Scientist: The target is a DUF302 domain-containing protein from Chitinophagaceae.

Target sequence: MNRTARSSDEFWDMKRAVVIEHVSLEIKSSFDQFTYQLEKALGILMPVELRSLGAAPASTSCYLNSTCNENNLMIYSIMSLEDLPQKERYKKAKQYQLGNPDIMGRMINNHTGAGLYVPIHLLVYENEQQKVIVEYDLLSSQCAQFNNAALFSDSILLENNLIILIQQADNSTDN

Starting minibinder: MSIYIKKVDKILKRIGISEEDRKEFIDAFDEAVKDEPDIDFDSPDLSWADIMLFIATHPELRKLLQELIKRAFQ

This is the structural model for those sequences.
């Protein structure tokens, strides 16, 4: 077997298959009610605020100092997919990037490849039956490929916070 | 060993939780399963995501897992 020369076909030998777990949840509340409750619970952390909080001991600063409130998630971006060209007029959809800077910082410090998967992407949309759907890929399944126990543990902490947030946002509107 | 016990144990091993602490969690998981007749935990289709959603939505399991993770790293 001759393996001393590399052909262009060997370019694809650098790839690997990763099995991920996909989550799709039906939400009981309306799109507007659920997204309002979700956004109200999270707030939006601007990059300028993140730098400023490093000097203050407020509850968000404790969270950023990794000493308290690690269970909270923050919004890193919101994209209303209705703003994209050629979308159907009546389909509501929002994409969120959610995370916790202390947890994400530890994850990336343990393996830089985790930066592909955090902050977490969450999709909320109305389907053709007017049902509200939440979808995301399970972070622990994405991070298992790195064979790093500390990274994997932090991925579980972050995804648990997401699951709780989704439940709470839906339950706030049905009571 | 049932299917869900093997899957839960694999997750706990990946975290690095000790054998003794894994048994503690699995016992708690088994108790919580008894209260959820609507979920077929013996299904071969039971996924990793099903397990994680169950843990996250059951405060006693979620809190125990967080404690055992802390033990494993400090």

Colleague: Every structure here is computed, as is every verdict on whether binding rises, falls or holds; nothing is measured.

Scientist: Take I15A, W48F, A56N and Q66H together in the binder. Good idea or bad idea for binding?

Colleague: Bad idea; predicted binding drops sharply. In the starting design, I15 in helix 1 rests against the target's F152 and I156. W48 in helix 3 covers target E21, L138, S140, S141, A144 and F152, and hydrogen-bonds to S140. A56 meets target N160 and I163, while Q66 only grazes the surface. The variant has no reliable placement. Shrinking nonpolar side chains could be costly, but no single swap can be blamed.

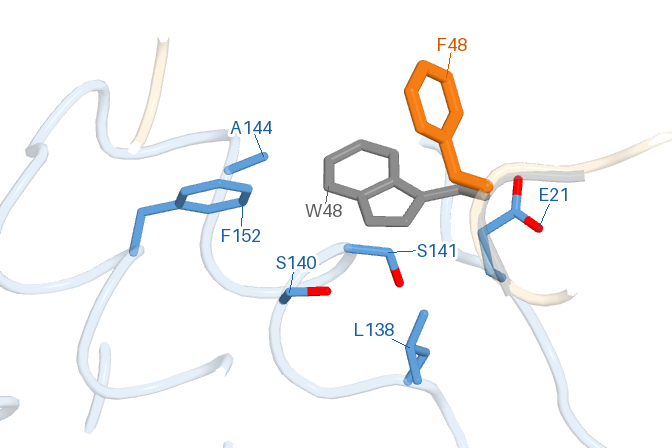
W48F laid onto the earlier pose near target E21, L138, S140 and F152, with the old side chain gray, the new one orange and target residues blue. Dashes in these pictures mark polar contacts in a single prediction; a bond that most other predictions lack is treated as absent in the text.

Scientist: Is the A49S variant predicted to bind more strongly?

Colleague: No, it appears to bind far more weakly. A49, in helix 3, hydrogen-bonds through its backbone to target E21. Serine could make the same bond, yet the complex becomes uncertain. Perhaps the added hydroxyl sits poorly here, or serine's weaker helix preference matters.

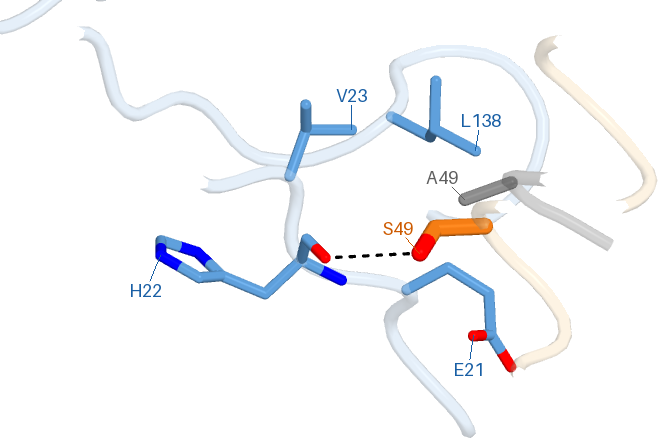
A49S beside target E21, H22, V23 and L138.

Scientist: Up, down or flat: binding after R14Y?

Colleague: Far down, in the prediction. R14 in helix 1 lies against target A144 and F152 and hydrogen-bonds to the backbone of A144. With tyrosine, the binder finds no dependable position. A rigid ring may fit this spot less well than a flexible chain.

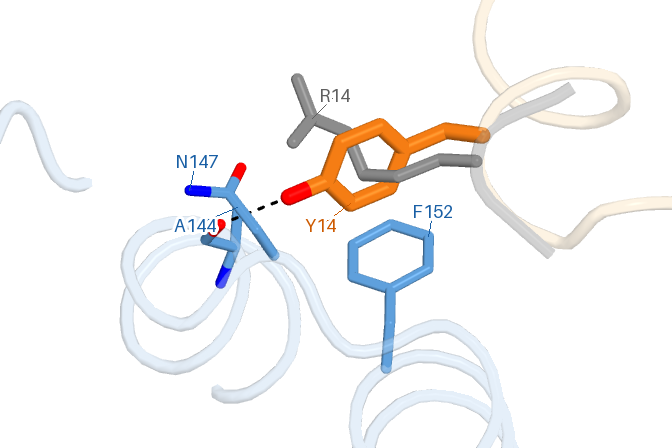
R14Y near target A144, N147 and F152.

Scientist: What about F73L, good or bad?

Colleague: Neither, really. Predicted binding holds steady. F73 in helix 4 touches target A149, A150 and S153, while leucine reaches only A150. The ring's extra coverage seems to add little. The starting sequence remains the working design.

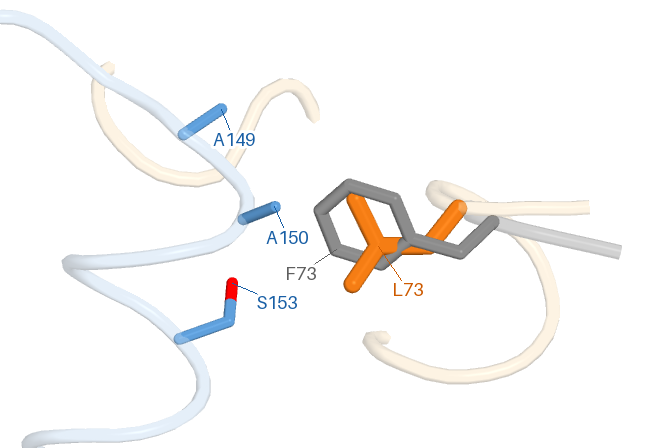
F73L next to target A149, A150 and S153.

Scientist: Does combining I15L, W48F, A49Q and F73Y give stronger predicted binding?

Colleague: No, much weaker, with no trustworthy arrangement of the complex. The swaps alter the binder's contacts with target F152 and I156, the patch around S140, E21, and the stretch from A149 to S153. Phenylalanine cannot make W48's side-chain hydrogen bond, but this step doesn't isolate that effect.

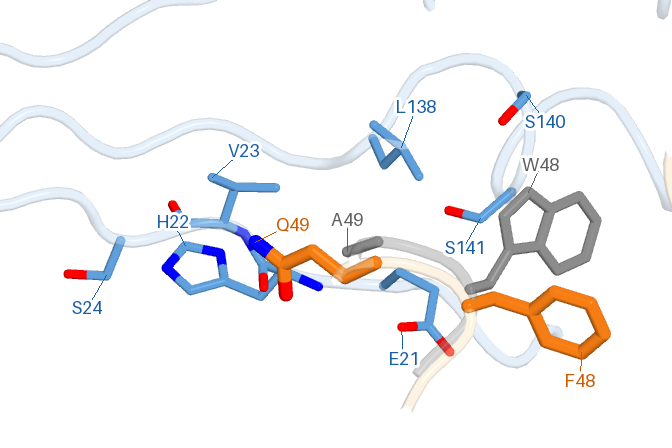
W48F and A49Q laid onto the earlier pose, near target E21, V23, L138 and S140.

Scientist: Which way does binding go with S47L, W48L, R62N and F73H?

Colleague: Up, by the prediction, and this becomes the working design. In the loop before helix 3, L47 lies against target E21, which serine only brushed. L48 keeps target L138, S140 and S141 and gains a backbone hydrogen bond to E21, but gives up A144, F152 and the bond to S140. In helix 4, N62 trades arginine's contact with target I164 for a hydrogen bond to N160. H73 keeps target A149 and A150 and now hydrogen-bonds to S153.

Elsewhere, binder I11 leaves target F152, and binder R14 loses both its bond and its contact with A144. The new polar pairings may outweigh those losses, though the credit belongs to the whole set.

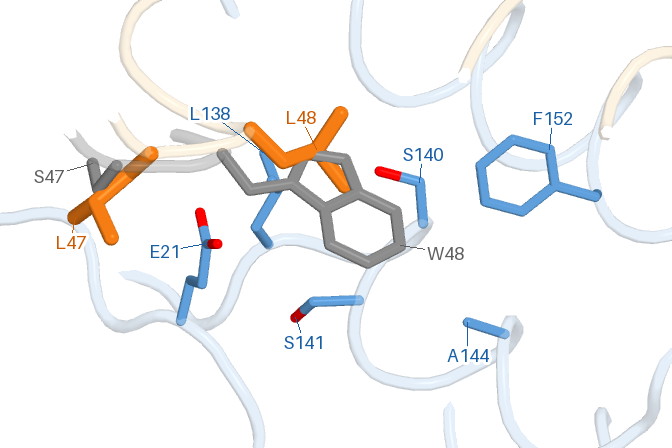
W48L and S47L with target E21, L138, S140, S141, A144 and F152.

Scientist: On that background, is R14M a good idea?

Colleague: Good idea; predicted affinity rises, so M14 joins the working design. Arginine and methionine both lean on target F152. Methionine's flexible, nonpolar chain is a reasonable partner for an aromatic ring, but the unchanged contact doesn't explain the gain.

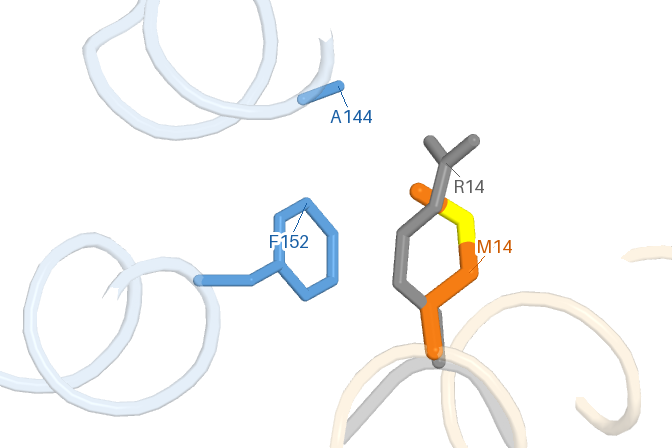
R14M beside target A144 and F152.

Scientist: Is I15L alone expected to bind more strongly?

Colleague: No, far more weakly. Leucine keeps isoleucine's contacts with target F152 and I156 and adds S153. However, binder I69 loses target L157, and binder H73 loses A149. Moving the side chain's branch point may nudge helix 4 out of place, even though the size and chemistry stay alike.

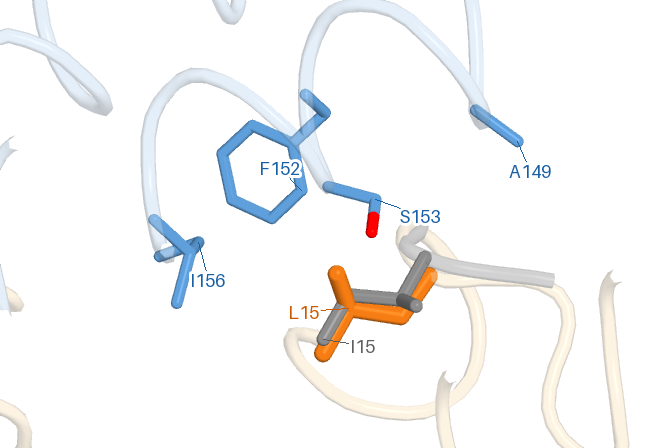
I15L among target A149, F152, S153 and I156.

Scientist: Up, down or flat after A49R?

Colleague: Steeply down, as modelled. Arginine retains the backbone bond to target E21, adds a hydrogen bond to the backbone of H22 and touches V23. Those additions don't account for a drop. Possibly a long, charged side chain costs more to accommodate here than it earns.

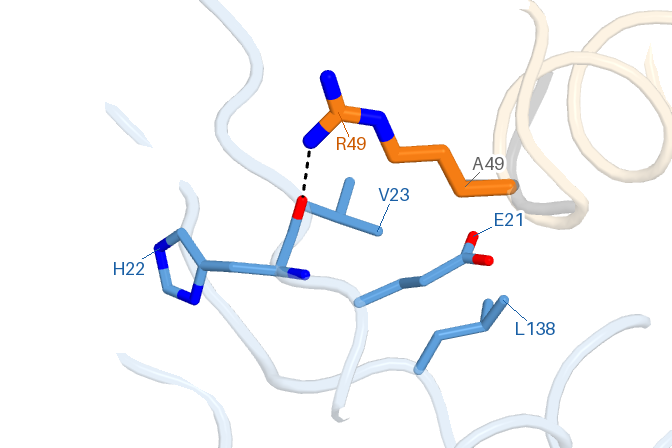
A49R alongside target E21, H22, V23 and L138.

Scientist: And I69L, good or bad for binding?

Colleague: Bad; predicted binding falls. I69 in helix 4 sits against target L157. Leucine keeps that and reaches S153, but binder I15 loses target I156. This echoes I15L, suggesting that the two isoleucines depend on each other's shape to seat their helices.

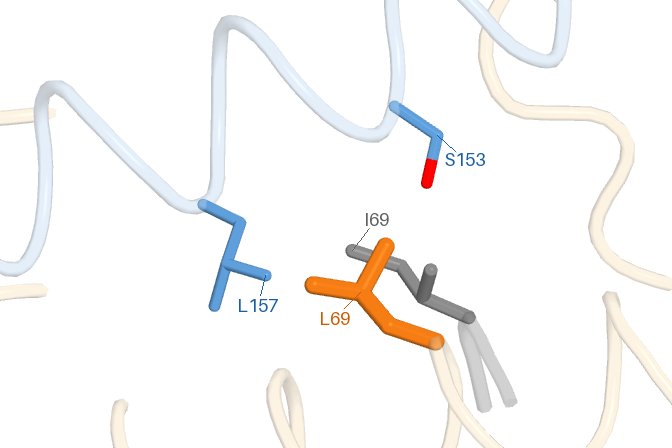
I69L by target S153 and L157.

Scientist: Does A49Q, by itself, look like a stronger binder?

Colleague: No, it is predicted to be weaker. Glutamine keeps the backbone bond to target E21, adds hydrogen bonds to E21 and the H22 backbone, and touches V23 and L138. Meanwhile binder L48 loses target S141, and binder L53 loses I163. The larger residue may prop helix 3 away from the surface. With serine and arginine also faring poorly, this position seems to prefer something both small and nonpolar.

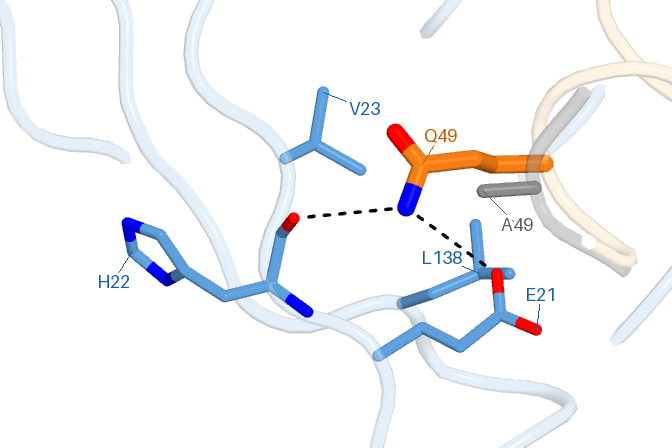
A49Q against target E21, H22, V23 and L138.

Scientist: Where does M14K send binding?

Colleague: It's flat in the prediction, so M14 stays. Lysine keeps methionine's contact with target F152 and also reaches A144. Its hydrocarbon stem can probably do the same job, which argues against loss of charge as the explanation for R14M.

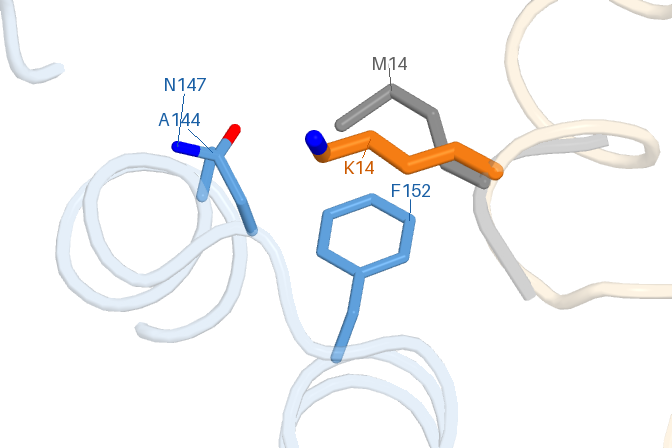
M14K near target A144, N147 and F152.

Scientist: Is L47Q a good idea or a bad one?

Colleague: A bad one; modelled affinity drops. Both side chains at this loop position lie against target E21, so the contacts give no clear reason. Leucine may simply cover the nonpolar stem of that glutamate better than glutamine does.

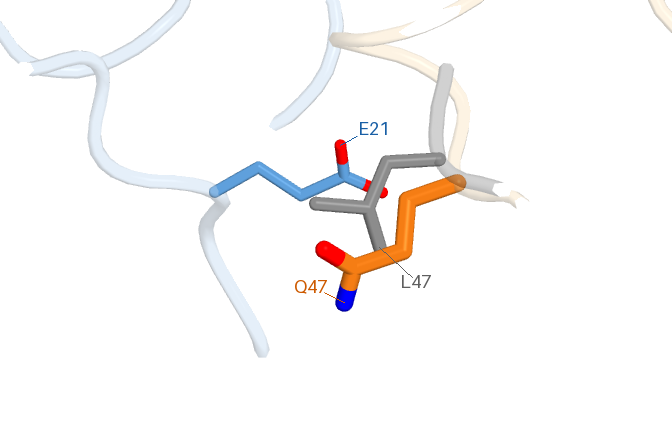
L47Q beside target E21.

Scientist: Is a variant with M14I, I15K, L47R and L48Y predicted to bind more strongly?

Colleague: No, far more weakly, and it has no convincing placement. Previously, M14 and I15 shared target F152, I15 also met I156, L47 covered E21, and L48 sat on L138, S140 and S141. Lysine facing a hydrophobic patch is a plausible problem, as is tyrosine's bulk, but their effects can't be separated from the others.

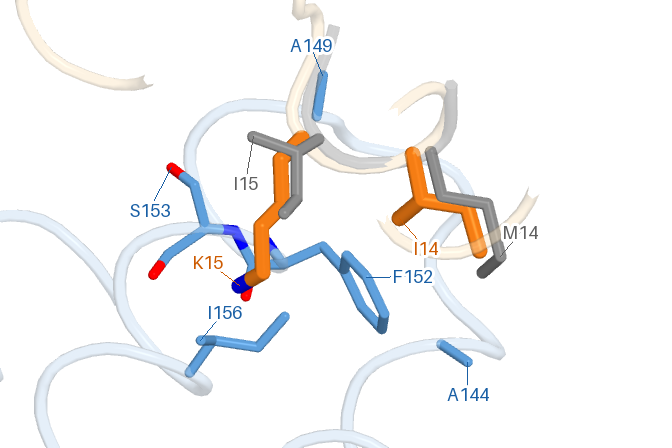
I15K and M14I laid onto the earlier pose, near target A144, F152 and I156.

Scientist: Binding after L53F: up, down or flat?

Colleague: Up, computationally, and F53 enters the working design. L53 in helix 3 was touching only target I163. Phenylalanine keeps that and extends to V23, L25 and Y136 on the target's strands. The larger ring seems to fill a hydrophobic space between helix and sheet that leucine left partly open.

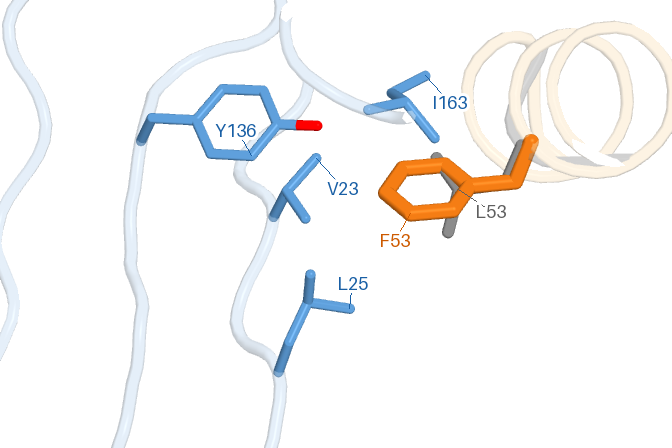
L53F among target V23, L25, Y136 and I163.

Scientist: E20D in the binder, good or bad?

Colleague: Neither; expected binding is about the same, and E20 stays. This helix 2 position makes no lasting contact with the target as either residue, and the swap preserves its charge.

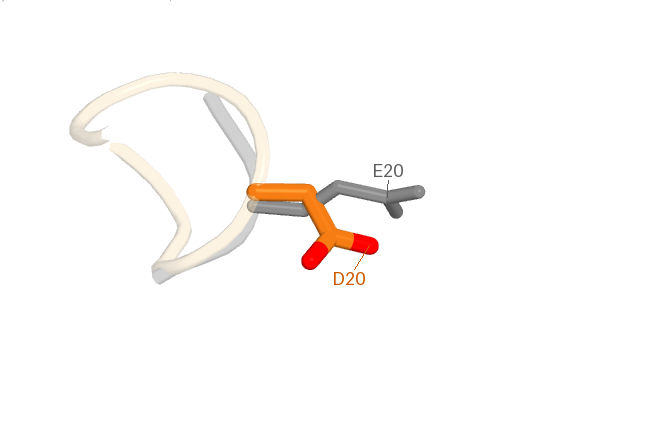
E20D, with no target residue close enough to be drawn.

Scientist: Do I15L, L47Y, L48M and Q66Y together appear to bind more strongly?

Colleague: No, predicted binding is much weaker. Y47 and M48 keep their predecessors' contacts around target E21, L138, S140 and S141. L15 again adds target S153, and Y66 in helix 4 settles against L157, which glutamine only skimmed. But binder F53 loses target Y136, I69 loses L157, and H73 loses its bond to S153. I15L was very costly alone and may be enough to explain this, leaving the other swaps unresolved.

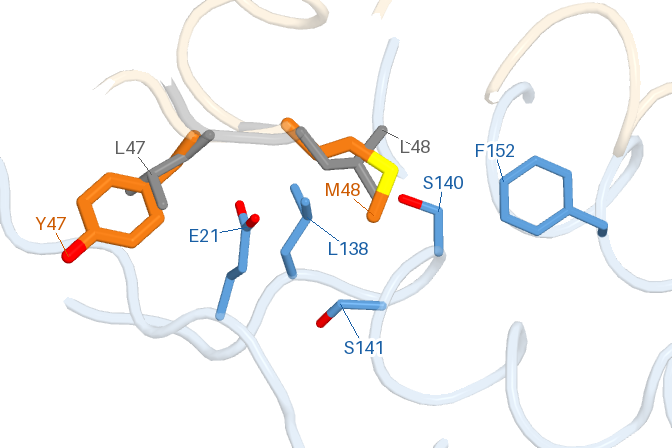
L48M and L47Y with target E21, L138, S140, S141 and F152.

Scientist: So which design comes out best?

Colleague: The one carrying R14M, S47L, W48L, L53F, R62N and F73H. It is predicted to bind far better than the start, with a confidently modelled interface.

Final sequence: MSIYIKKVDKILKMIGISEEDRKEFIDAFDEAVKDEPDIDFDSPDLLLADIMFFIATHPELNKLLQELIKRAHQ

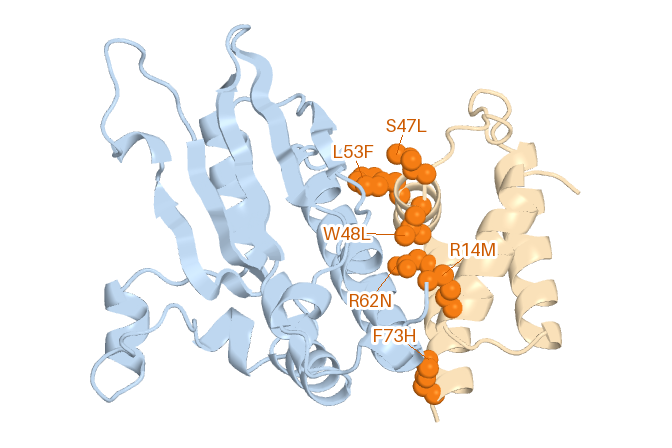
The whole final complex, with the target pale blue, the binder pale orange and the side chains that differ from the start as orange spheres.

Scientist: What does this target want from a binder?

Colleague: The predictions favor a largely nonpolar face with closely matched shapes. Isoleucines at binder positions 15 and 69 meet target F152, I156 and L157, supported by M52 on I156 and A56 on N160 and I163. Position 53 favors an aromatic ring spanning target V23, L25, Y136 and I163. Position 14 suits a flexible methionine or lysine against target A144 and F152.

Near target E21 and L138, the favored arrangement is leucine at 47 and 48 and alanine at 49, with the backbone of 48 and 49 bonding to E21. Binder N62 and H73 supply hydrogen bonds to target N160 and S153, although they and L48 were only shown to help as part of a group.

The predictions argue against leucine at 15 or 69, tyrosine at 14, glutamine at 47, and polar side chains at 49, small or large. They also warn against judging a swap by its own new contacts, since those can come at the expense of contacts elsewhere in the interface.